Q: The target is the bacterial putative septation protein SpoVG.

Target sequence: MEITEVRVFPVNEEKLKAYVTITLDHCFVIRDLKVIHGNTGLFIAMPAKRRKDGTFKDIAHPLNSDTREKMERTILAEYDRELKKGGAAPARATGTDPHED

Starting antibody Fv: VH: EVQLVESGGGLVQPGGSLRLSCVASGLTIYYSAMSWVRQAPGKGLEWVSAILRGTDETYYSDSVKGRFTISRDSSMNTLYLQMDSLRVEDTAVYFCARVRPYTSIDSYENTIAFEYWGQGTLVTVSS VL: QSVVTQPPSVSAAPGQKVTISCSGGSFNIGSNAVSWYQQLPGTAPKLLIYDNNKRASGIPDRFSGSKSGTSATLDITGLQTGDEADYYCGTKGIGNSFAVFGGGTKLTVL

Co-folded model of the target and the binder:
């Protein structure tokens, strides 16, 4: 299974840096990943649903550490490239969630 | 398999300088939060410096701030610690460590764990 | 001096249980997850527990962690002579301090 496209939509807030959409094997899309600036730098939050107790449960995620590391590295590399474009291009709705697309 | 291999330790006089290296395999230094942690002979662990994942942000303990500089070279997959104005109290084994990446948005602001460690390199600061 | 404290030593016989404590304040342990490390003599530290109570890969379930308020504990059951080591807790520091470790606890298995 290969990541065949990564789309990064910068928001450039203090914590939330971008929304991310990935395409697997040219045929499957996962939306609502996020680039988050945390206490150890950037991490990739998987799409998640908020539970009634206020915690989050991932609805799509890697099943092993090797896959997670490769996925996150690929996404972060694309995020770096997007920042080199000046990082000025907003998400489709000027920094809002791109999920409606 | 992840490996971290430190080098560059040795004997140096007070006021001297050393540069430590940590070569990584099985992980990418730029896409890892990395840290130096030291241990003086017979003493406990002391955090020294960190460089954050995917950014140029760096942090230093108060005991080394202004004297030590953490950096990395992505092409060599190597973490560095430049140590200037060394003091006797800097004598320690210096470990390179990788911070475990977060896996949940619930914990991204409150979790620090050092998942992988090198073997350490000894720095002795003595007249 | 460390703002996170551990007893300097603990001891017990093989097969017994020990509890190692890690005490701090509201802004370190009280607000942040605790990790635990084992350092066997002459070796680098090894991660045992992260996120208060989650075992690192390959760590047997006789090692367990918990946190309550500003205090954390590491429990080791079924003690073996190979468990004789120094044990450190760690957590996020405050201000410019990325991380802080407890002073360490020497476990002796007699």
């Amino acid at each position: 299974m290969e990541i065949t496209e990564v789309r990064v939509f910068p928001v450039n807030e203090e914590k939330l840096k971008a929304y991310v959409t990935i395409t697997l094997d040219h045929c499957f899309v996962i939306r609502d990943l996020k680039v988050i600036h945390g206490n150890t730098g950037l991490f990739i939050a998987m799409p998640a649903k908020r539970r009634k107790d206020g915690t989050f449960k991932d609805i799509a995620h890697p099943l092993n550490s090797d896959t997670r590391e490769k996925m996150e590295r690929t996404i972060l590399a694309e995020y770096d490239r997007e920042l080199k474009k000046g990082g000025a291009a907003p998400a489709r709705a000027t920094g809002t969630d791109p999920h409606e697309d | 398999e992840v490996q971290l291999v430190e080098s560059g330790g040795g004997l140096v006089q007070p006021g001297g300088s050393l540069r430590l290296s940590c070569v990584a395999s099985g992980l990418t230094i730029y896409y890892s939060a990395m840290s130096w942690v030291r241990q003086a002979p017979g003493k406990g662990l002391e955090w020294v410096s960190a460089i954050l994942r995917g950014t140029d942000e760096t942090y230093y303990s108060d005991s080394v701030k202004g004297r030590f500089t953490i950096s990395r070279d992505s092409s060599m997959n190597t973490l560095y610690l430049q140590m200037d104005s060394l003091r006797v109290e800097d004598t320690a084994v210096y470990f390179c460590a990788r911070v475990r990446p977060y896996t949940s948005i619930d914990s991204y602001e409150n979790t620090i764990a050092f998942e992988y460690w090198g073997q350490g390199t000894l720095v002795t600061v003595s007249s | 001096q460390s703002v996170v404290t551990q007893p300097p030593s603990v001891s017990a016989a093989p097969g017994q249980k020990v509890t190692i404590s890690c005490s701090g304040g509201s802004f370190n342990i009280g607000s942040n997850a605790v990790s635990w490390y084992q350092q066997l003599p002459g070796t680098a530290p090894k991660l045992l527990i992260y996120d208060n109570n989650k075992r690192a890969s390959g760590i047997p379930d006789r090692f367990s962690g918990s946190k309550s308020g500003t205090s954390a504990t590491l429990d080791i059951t079924g003690l073996q002579t190979g468990d004789e080591a120094d044990y450190y807790c760690g957590t996020k520091g405050i201000g410019n301090s990325f991380a802080v470790f407890g002073g360490g606890t020497k476990l002796t298995v007699l």

A: Every structure and binding effect discussed here is a computational prediction, not a measurement.

Q: With each chain numbered sequentially, what does VH Y30L+G54E do?

A: It ranks far lower than the start, which stays the incumbent. VH Tyr30 and Gly54 originally graze target Asp80, and the glycine also brushes target Leu42. The mutant has no reliable predicted pose, so contacts cannot explain the drop.

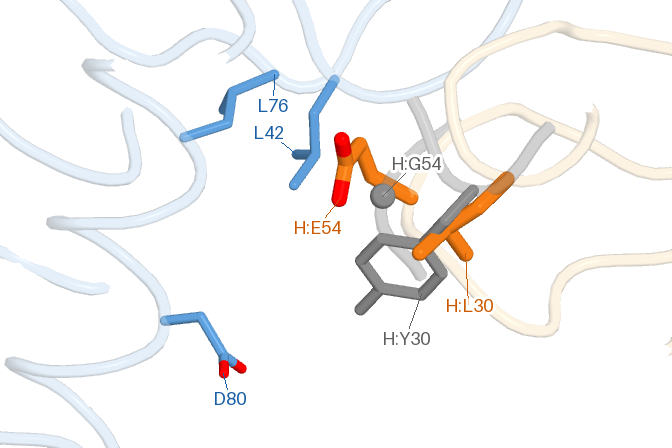
VH Y30L+G54E near target Leu42, Leu76 and Asp80, with old side chains gray, new ones orange and target residues blue. These views use one predicted model apiece and draw its polar contacts as dashes; the discussion ignores those that don't recur across predictions.

Q: How about VH I105L, in CDR-H3?

A: The ranking is about the same, and the mutation is not kept. Isoleucine rests against target Phe43 and Phe56, leucine against Ile36, Ala45 and Phe56. This hydrophobic patch seems to accept either shape.

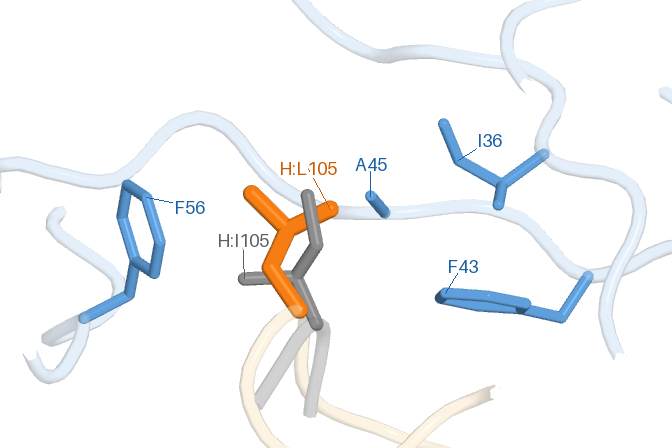
VH I105L with target Ile36, Phe43, Ala45 and Phe56.

Q: And VL F98V, in CDR-L3?

A: The calculation has no real preference, so the incumbent stands. Valine gives up the ring's contact with target Thr40, which therefore looks dispensable. A backbone hydrogen bond to target Asn39 passes from VH Glu109 to VH Thr111.

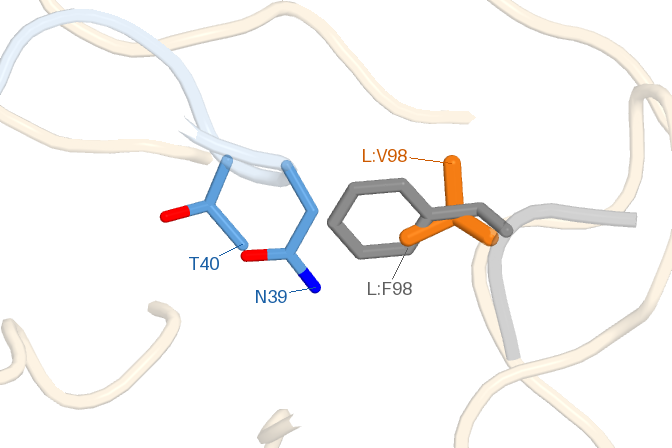
VL F98V with target Asn39 and Thr40.

Q: What comes of VH T28S, in CDR-H1?

A: It ranks about level and is set aside. Both side chains lie against target Arg73, suggesting that threonine's extra methyl group adds little.

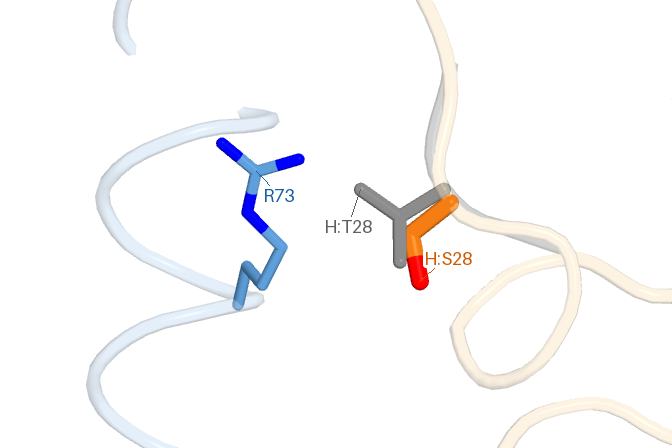
VH T28S beside target Arg73.

Q: How does VH S104Y+Y108N fare?

A: This CDR-H3 pair is strongly disfavored and dropped. VH position 104 only skims target Phe43 either way. VH Tyr108, however, covers target Ile36, Gly38 and Phe43 and shares a backbone hydrogen bond with Asn39, whereas asparagine holds no lasting contact. VH Thr28, Val99 and Ile105 also lose packing. Removing the ring is the likelier cause, though the step does not separate the mutations.

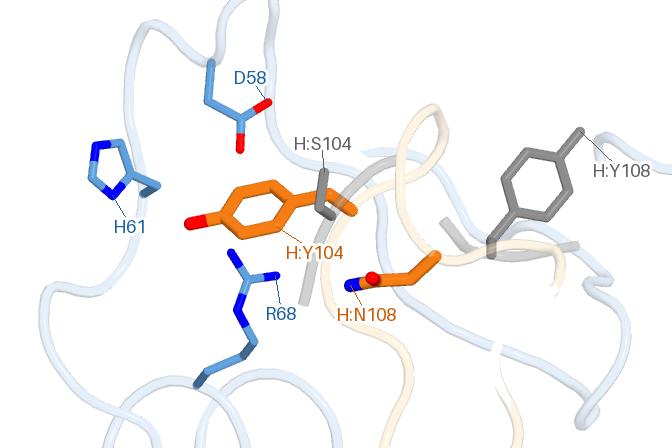
VH S104Y+Y108N, with the old binder overlaid on the new pose, and target Asp58, His61 and Arg68.

Q: What about VH Y102N, in the same loop?

A: It ranks far higher and becomes the incumbent. Tyrosine leans on target Thr40 and Phe43. Asparagine keeps both, reaches target Gly38, and hydrogen-bonds to the backbones and side chains of Asn39 and Thr40. Elsewhere, VH Thr111 replaces VH Glu109 in bonding to target Asn39, and VH Thr103 eases off target Arg68. A smaller residue may fit this target loop better; how much the new bonds add is unclear.

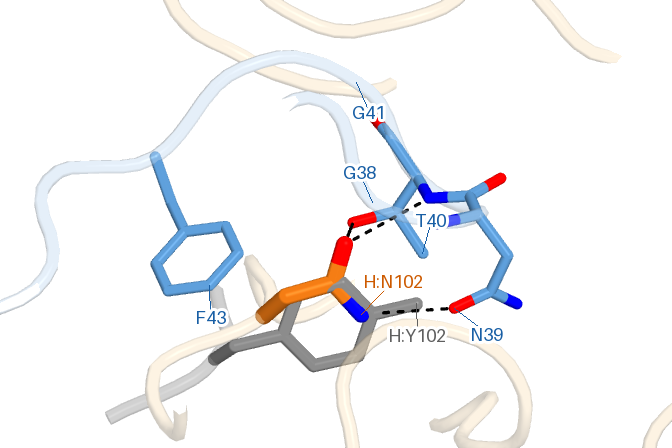
VH Y102N with target Gly38, Asn39, Thr40, Gly41 and Phe43.

Q: What happens with VH Y31W, in CDR-H1?

A: The calculation disfavors it, so tyrosine stays. Both rings sit against Arg73, Leu76 and Ala77 on the target helix, but tryptophan lacks the hydrogen bond to Asp80. The salt bridge from VH Glu109 to target Lys15 also disappears. The tyrosine hydroxyl may matter more than a larger ring.

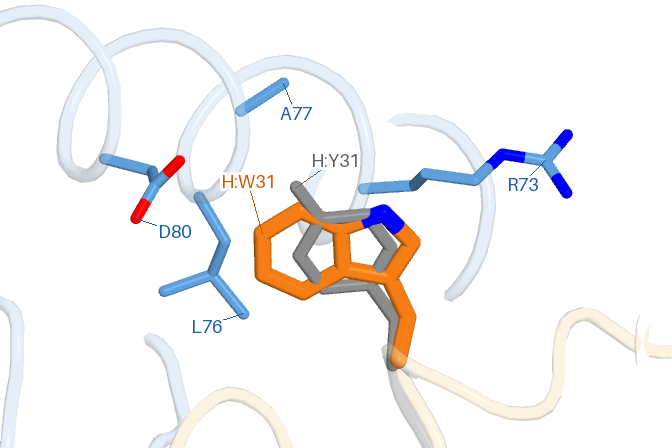
VH Y31W with target Arg73, Leu76, Ala77 and Asp80.

Q: And VH R98G+N110Q, in CDR-H3?

A: That ranks far lower and is discarded. Glycine removes the salt bridge from VH Arg98 to target Glu69. VH Asn110 hardly meets target Asn39, while glutamine bonds to Thr40 and contacts Phe43. The pose also moves, and VH Tyr31 loses target Ala77 and Asp80. The missing charge pair is a plausible cause, but either mutation could contribute.

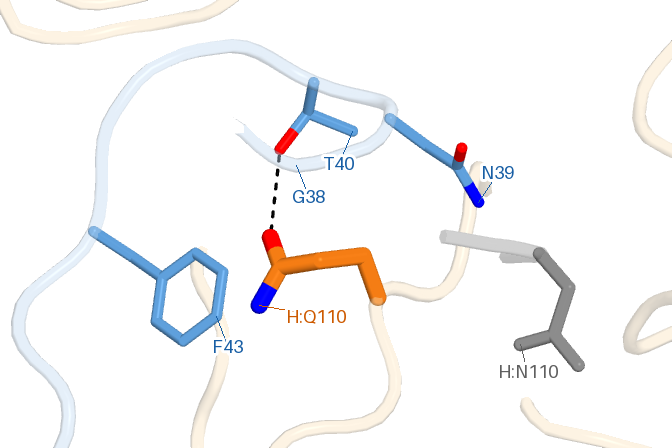
VH N110Q, with the old binder overlaid on the new pose, and target Gly38, Asn39, Thr40 and Phe43.

Q: Where does VH Y30G+E109H land?

A: Lower than the incumbent, which stays. Glycine loses a glancing contact with target Asp80, and neighboring VH Tyr31 loses its hydrogen bond there. VH Glu109 pairs with target Lys15, whereas histidine lacks the negative charge and merely brushes Asn39. Either lost polar interaction could account for the result.

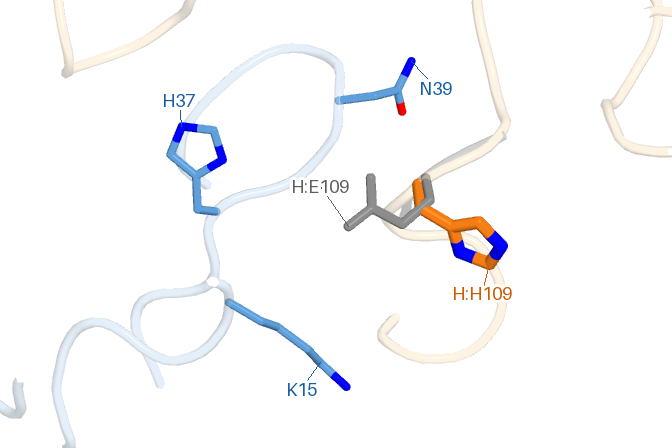
VH E109H with target Lys15, His37 and Asn39.

Q: What does VH T103L do?

A: It is heavily disfavored and not carried forward. Threonine only grazes target Phe43 and Arg68, while leucine packs against Arg68 and bonds to it through the backbone. Yet VH Asn102 loses its contact with target Gly38 and some hydrogen bonding to Asn39 and Thr40. The added bulk may unseat this part of CDR-H3, outweighing the local gain.

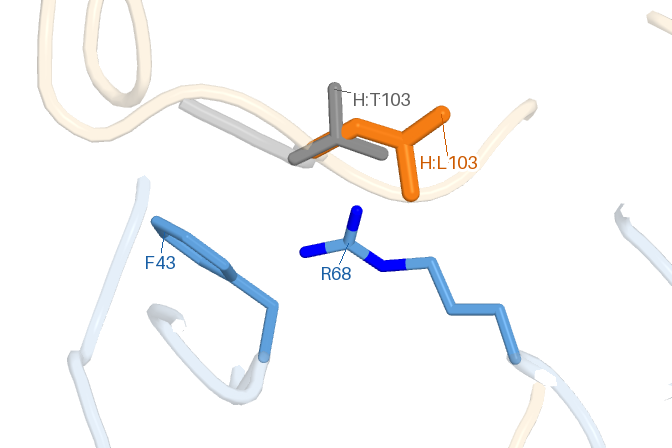
VH T103L with target Phe43 and Arg68.

Q: How about VH R98Q+N102T?

A: The pair ranks lower, leaving the incumbent in place. Neutral glutamine cannot keep the salt bridge to target Glu69. Threonine retains target Phe43 and a hydrogen bond to Thr40, but not asparagine's contacts with Gly38 and Asn39. The lost charge may again be costly, although the two effects cannot be separated.

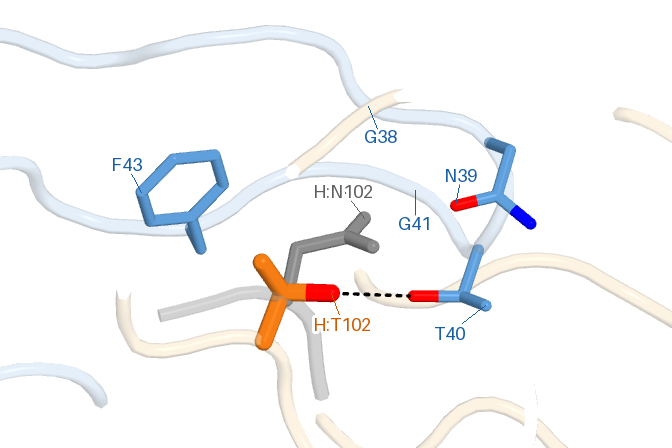
VH N102T with target Gly38, Asn39, Thr40, Gly41 and Phe43.

Q: How about VH N102P+I105L?

A: The calculation favors it, and both mutations enter the incumbent. Proline gives up all of asparagine's hydrogen bonds to the target and simply rests on Phe43. VH position 105 shifts from target Ile36 and Phe56 to Phe43, Ala45 and Phe56. VH Arg53, Thr103 and Tyr108 gain packing against target Leu76, Arg68 and His37 respectively, while VH Thr28 loses target Arg73 and VH Tyr108 loses target Lys15.

Those hydrogen bonds thus appear unnecessary. Asparagine and proline are both smaller than tyrosine and common in turns, so fit and loop shape may matter more. I105L alone is neutral, but in a design with VH Tyr102, so the gain could belong to proline or to the combination.

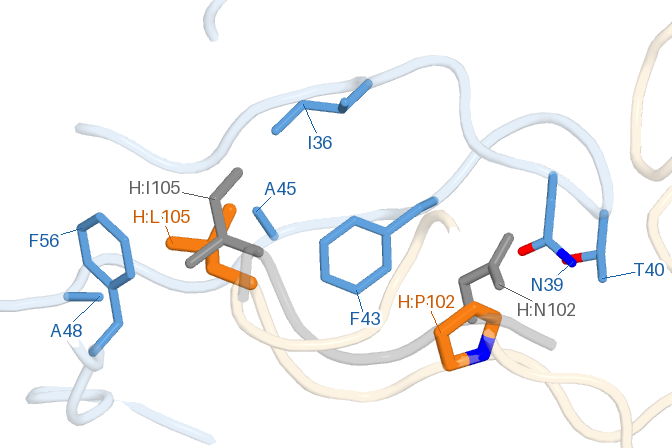
VH N102P+I105L with target Ile36, Asn39, Thr40, Phe43, Ala45 and Phe56.

Q: What comes of VL A33S, in CDR-L1?

A: The ranking hardly moves, and alanine stays. Neither residue makes lasting contact with the target, which probably explains the indifference.

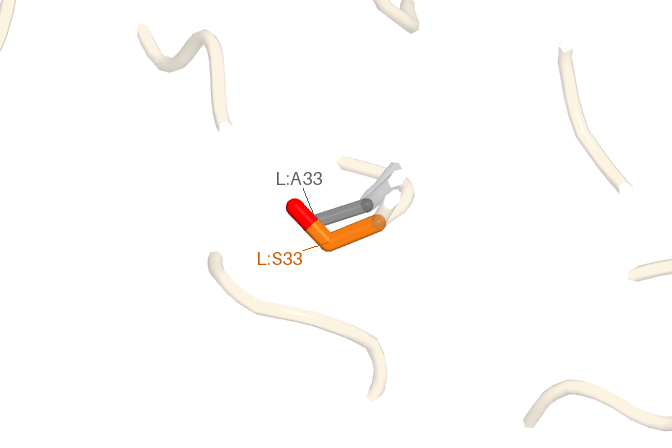
VL A33S, with no target residue near enough to draw.

Q: And VH Y31F+E57N?

A: This step is disfavored, so neither mutation is kept. Phenylalanine preserves the packing along the target helix but has no hydroxyl for target Asp80, which bonds to VH Tyr30 instead. In CDR-H2, asparagine keeps glutamate's hydrogen bond to target His37 but not its packing, and VH Tyr108 also loses that histidine. The result fits a role for the VH Tyr31 hydroxyl without isolating it.

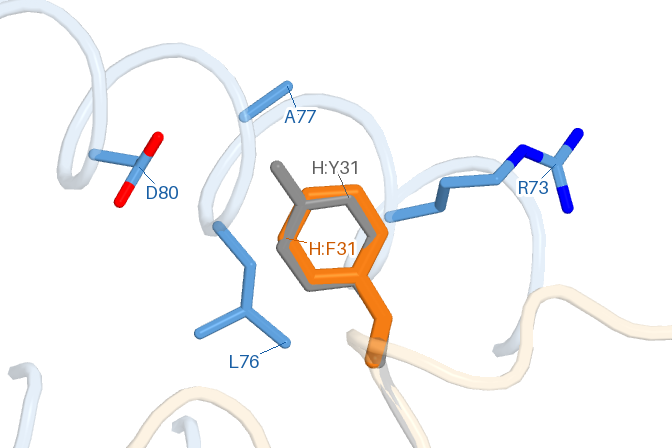
VH Y31F with target Arg73, Leu76, Ala77 and Asp80.

Q: How does VH R98Q+D106E fare?

A: It ranks far lower, and the incumbent holds. At VH position 106, glutamate keeps aspartate's contact with target Thr55 and its bond to the Phe56 backbone, and adds packing against Phe56. Glutamine again forfeits the salt bridge to target Glu69. That loss is the more obvious suspect, though the longer acid may carry its own cost.

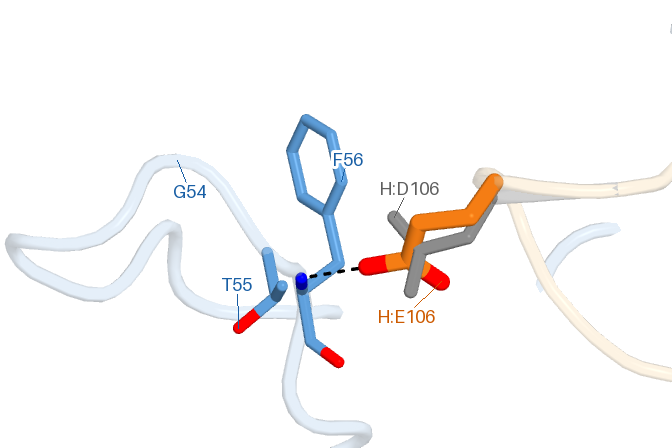
VH D106E with target Gly54, Thr55 and Phe56.

Q: Which design ranks highest overall?

A: The one carrying VH N102P+I105L. It ranks far higher than the start, and its interface is predicted with confidence.

Final sequence: VH: EVQLVESGGGLVQPGGSLRLSCVASGLTIYYSAMSWVRQAPGKGLEWVSAILRGTDETYYSDSVKGRFTISRDSSMNTLYLQMDSLRVEDTAVYFCARVRPPTSLDSYENTIAFEYWGQGTLVTVSS VL: QSVVTQPPSVSAAPGQKVTISCSGGSFNIGSNAVSWYQQLPGTAPKLLIYDNNKRASGIPDRFSGSKSGTSATLDITGLQTGDEADYYCGTKGIGNSFAVFGGGTKLTVL

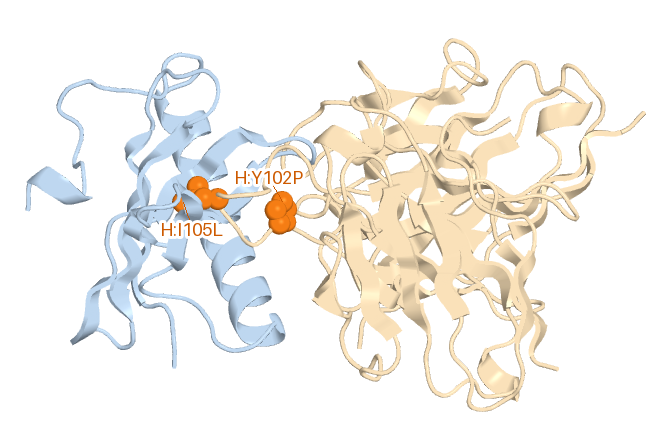
The final complex, with the target pale blue, the binder pale orange and side chains that differ from the start as orange spheres.

Q: What does this target want from a binder?

A: The predictions favor an interface carried mostly by VH. In CDR-H3, they favor a compact residue at 102, either asparagine or, better, proline together with Leu105 on the hydrophobic patch around target Phe43 and Phe56. They also prefer the small VH Thr103, and VH Tyr31 with its ring on the target helix and its hydroxyl at Asp80.

Paired mutations suggest keeping aromatic VH Tyr108 over target Ile36 and Phe43, positive VH Arg98 opposite target Glu69, and negative VH Glu109 opposite target Lys15. VH Arg53 bonds to the target backbone at Thr40 and Leu42 and pairs with Glu72, though no step tests it.

The calculation tolerates VH T28S, VL A33S and VL F98V. It disfavors extra bulk at VH 31, 102 and 103, and every combination tried that removes VH Arg98, even when new contacts appear elsewhere.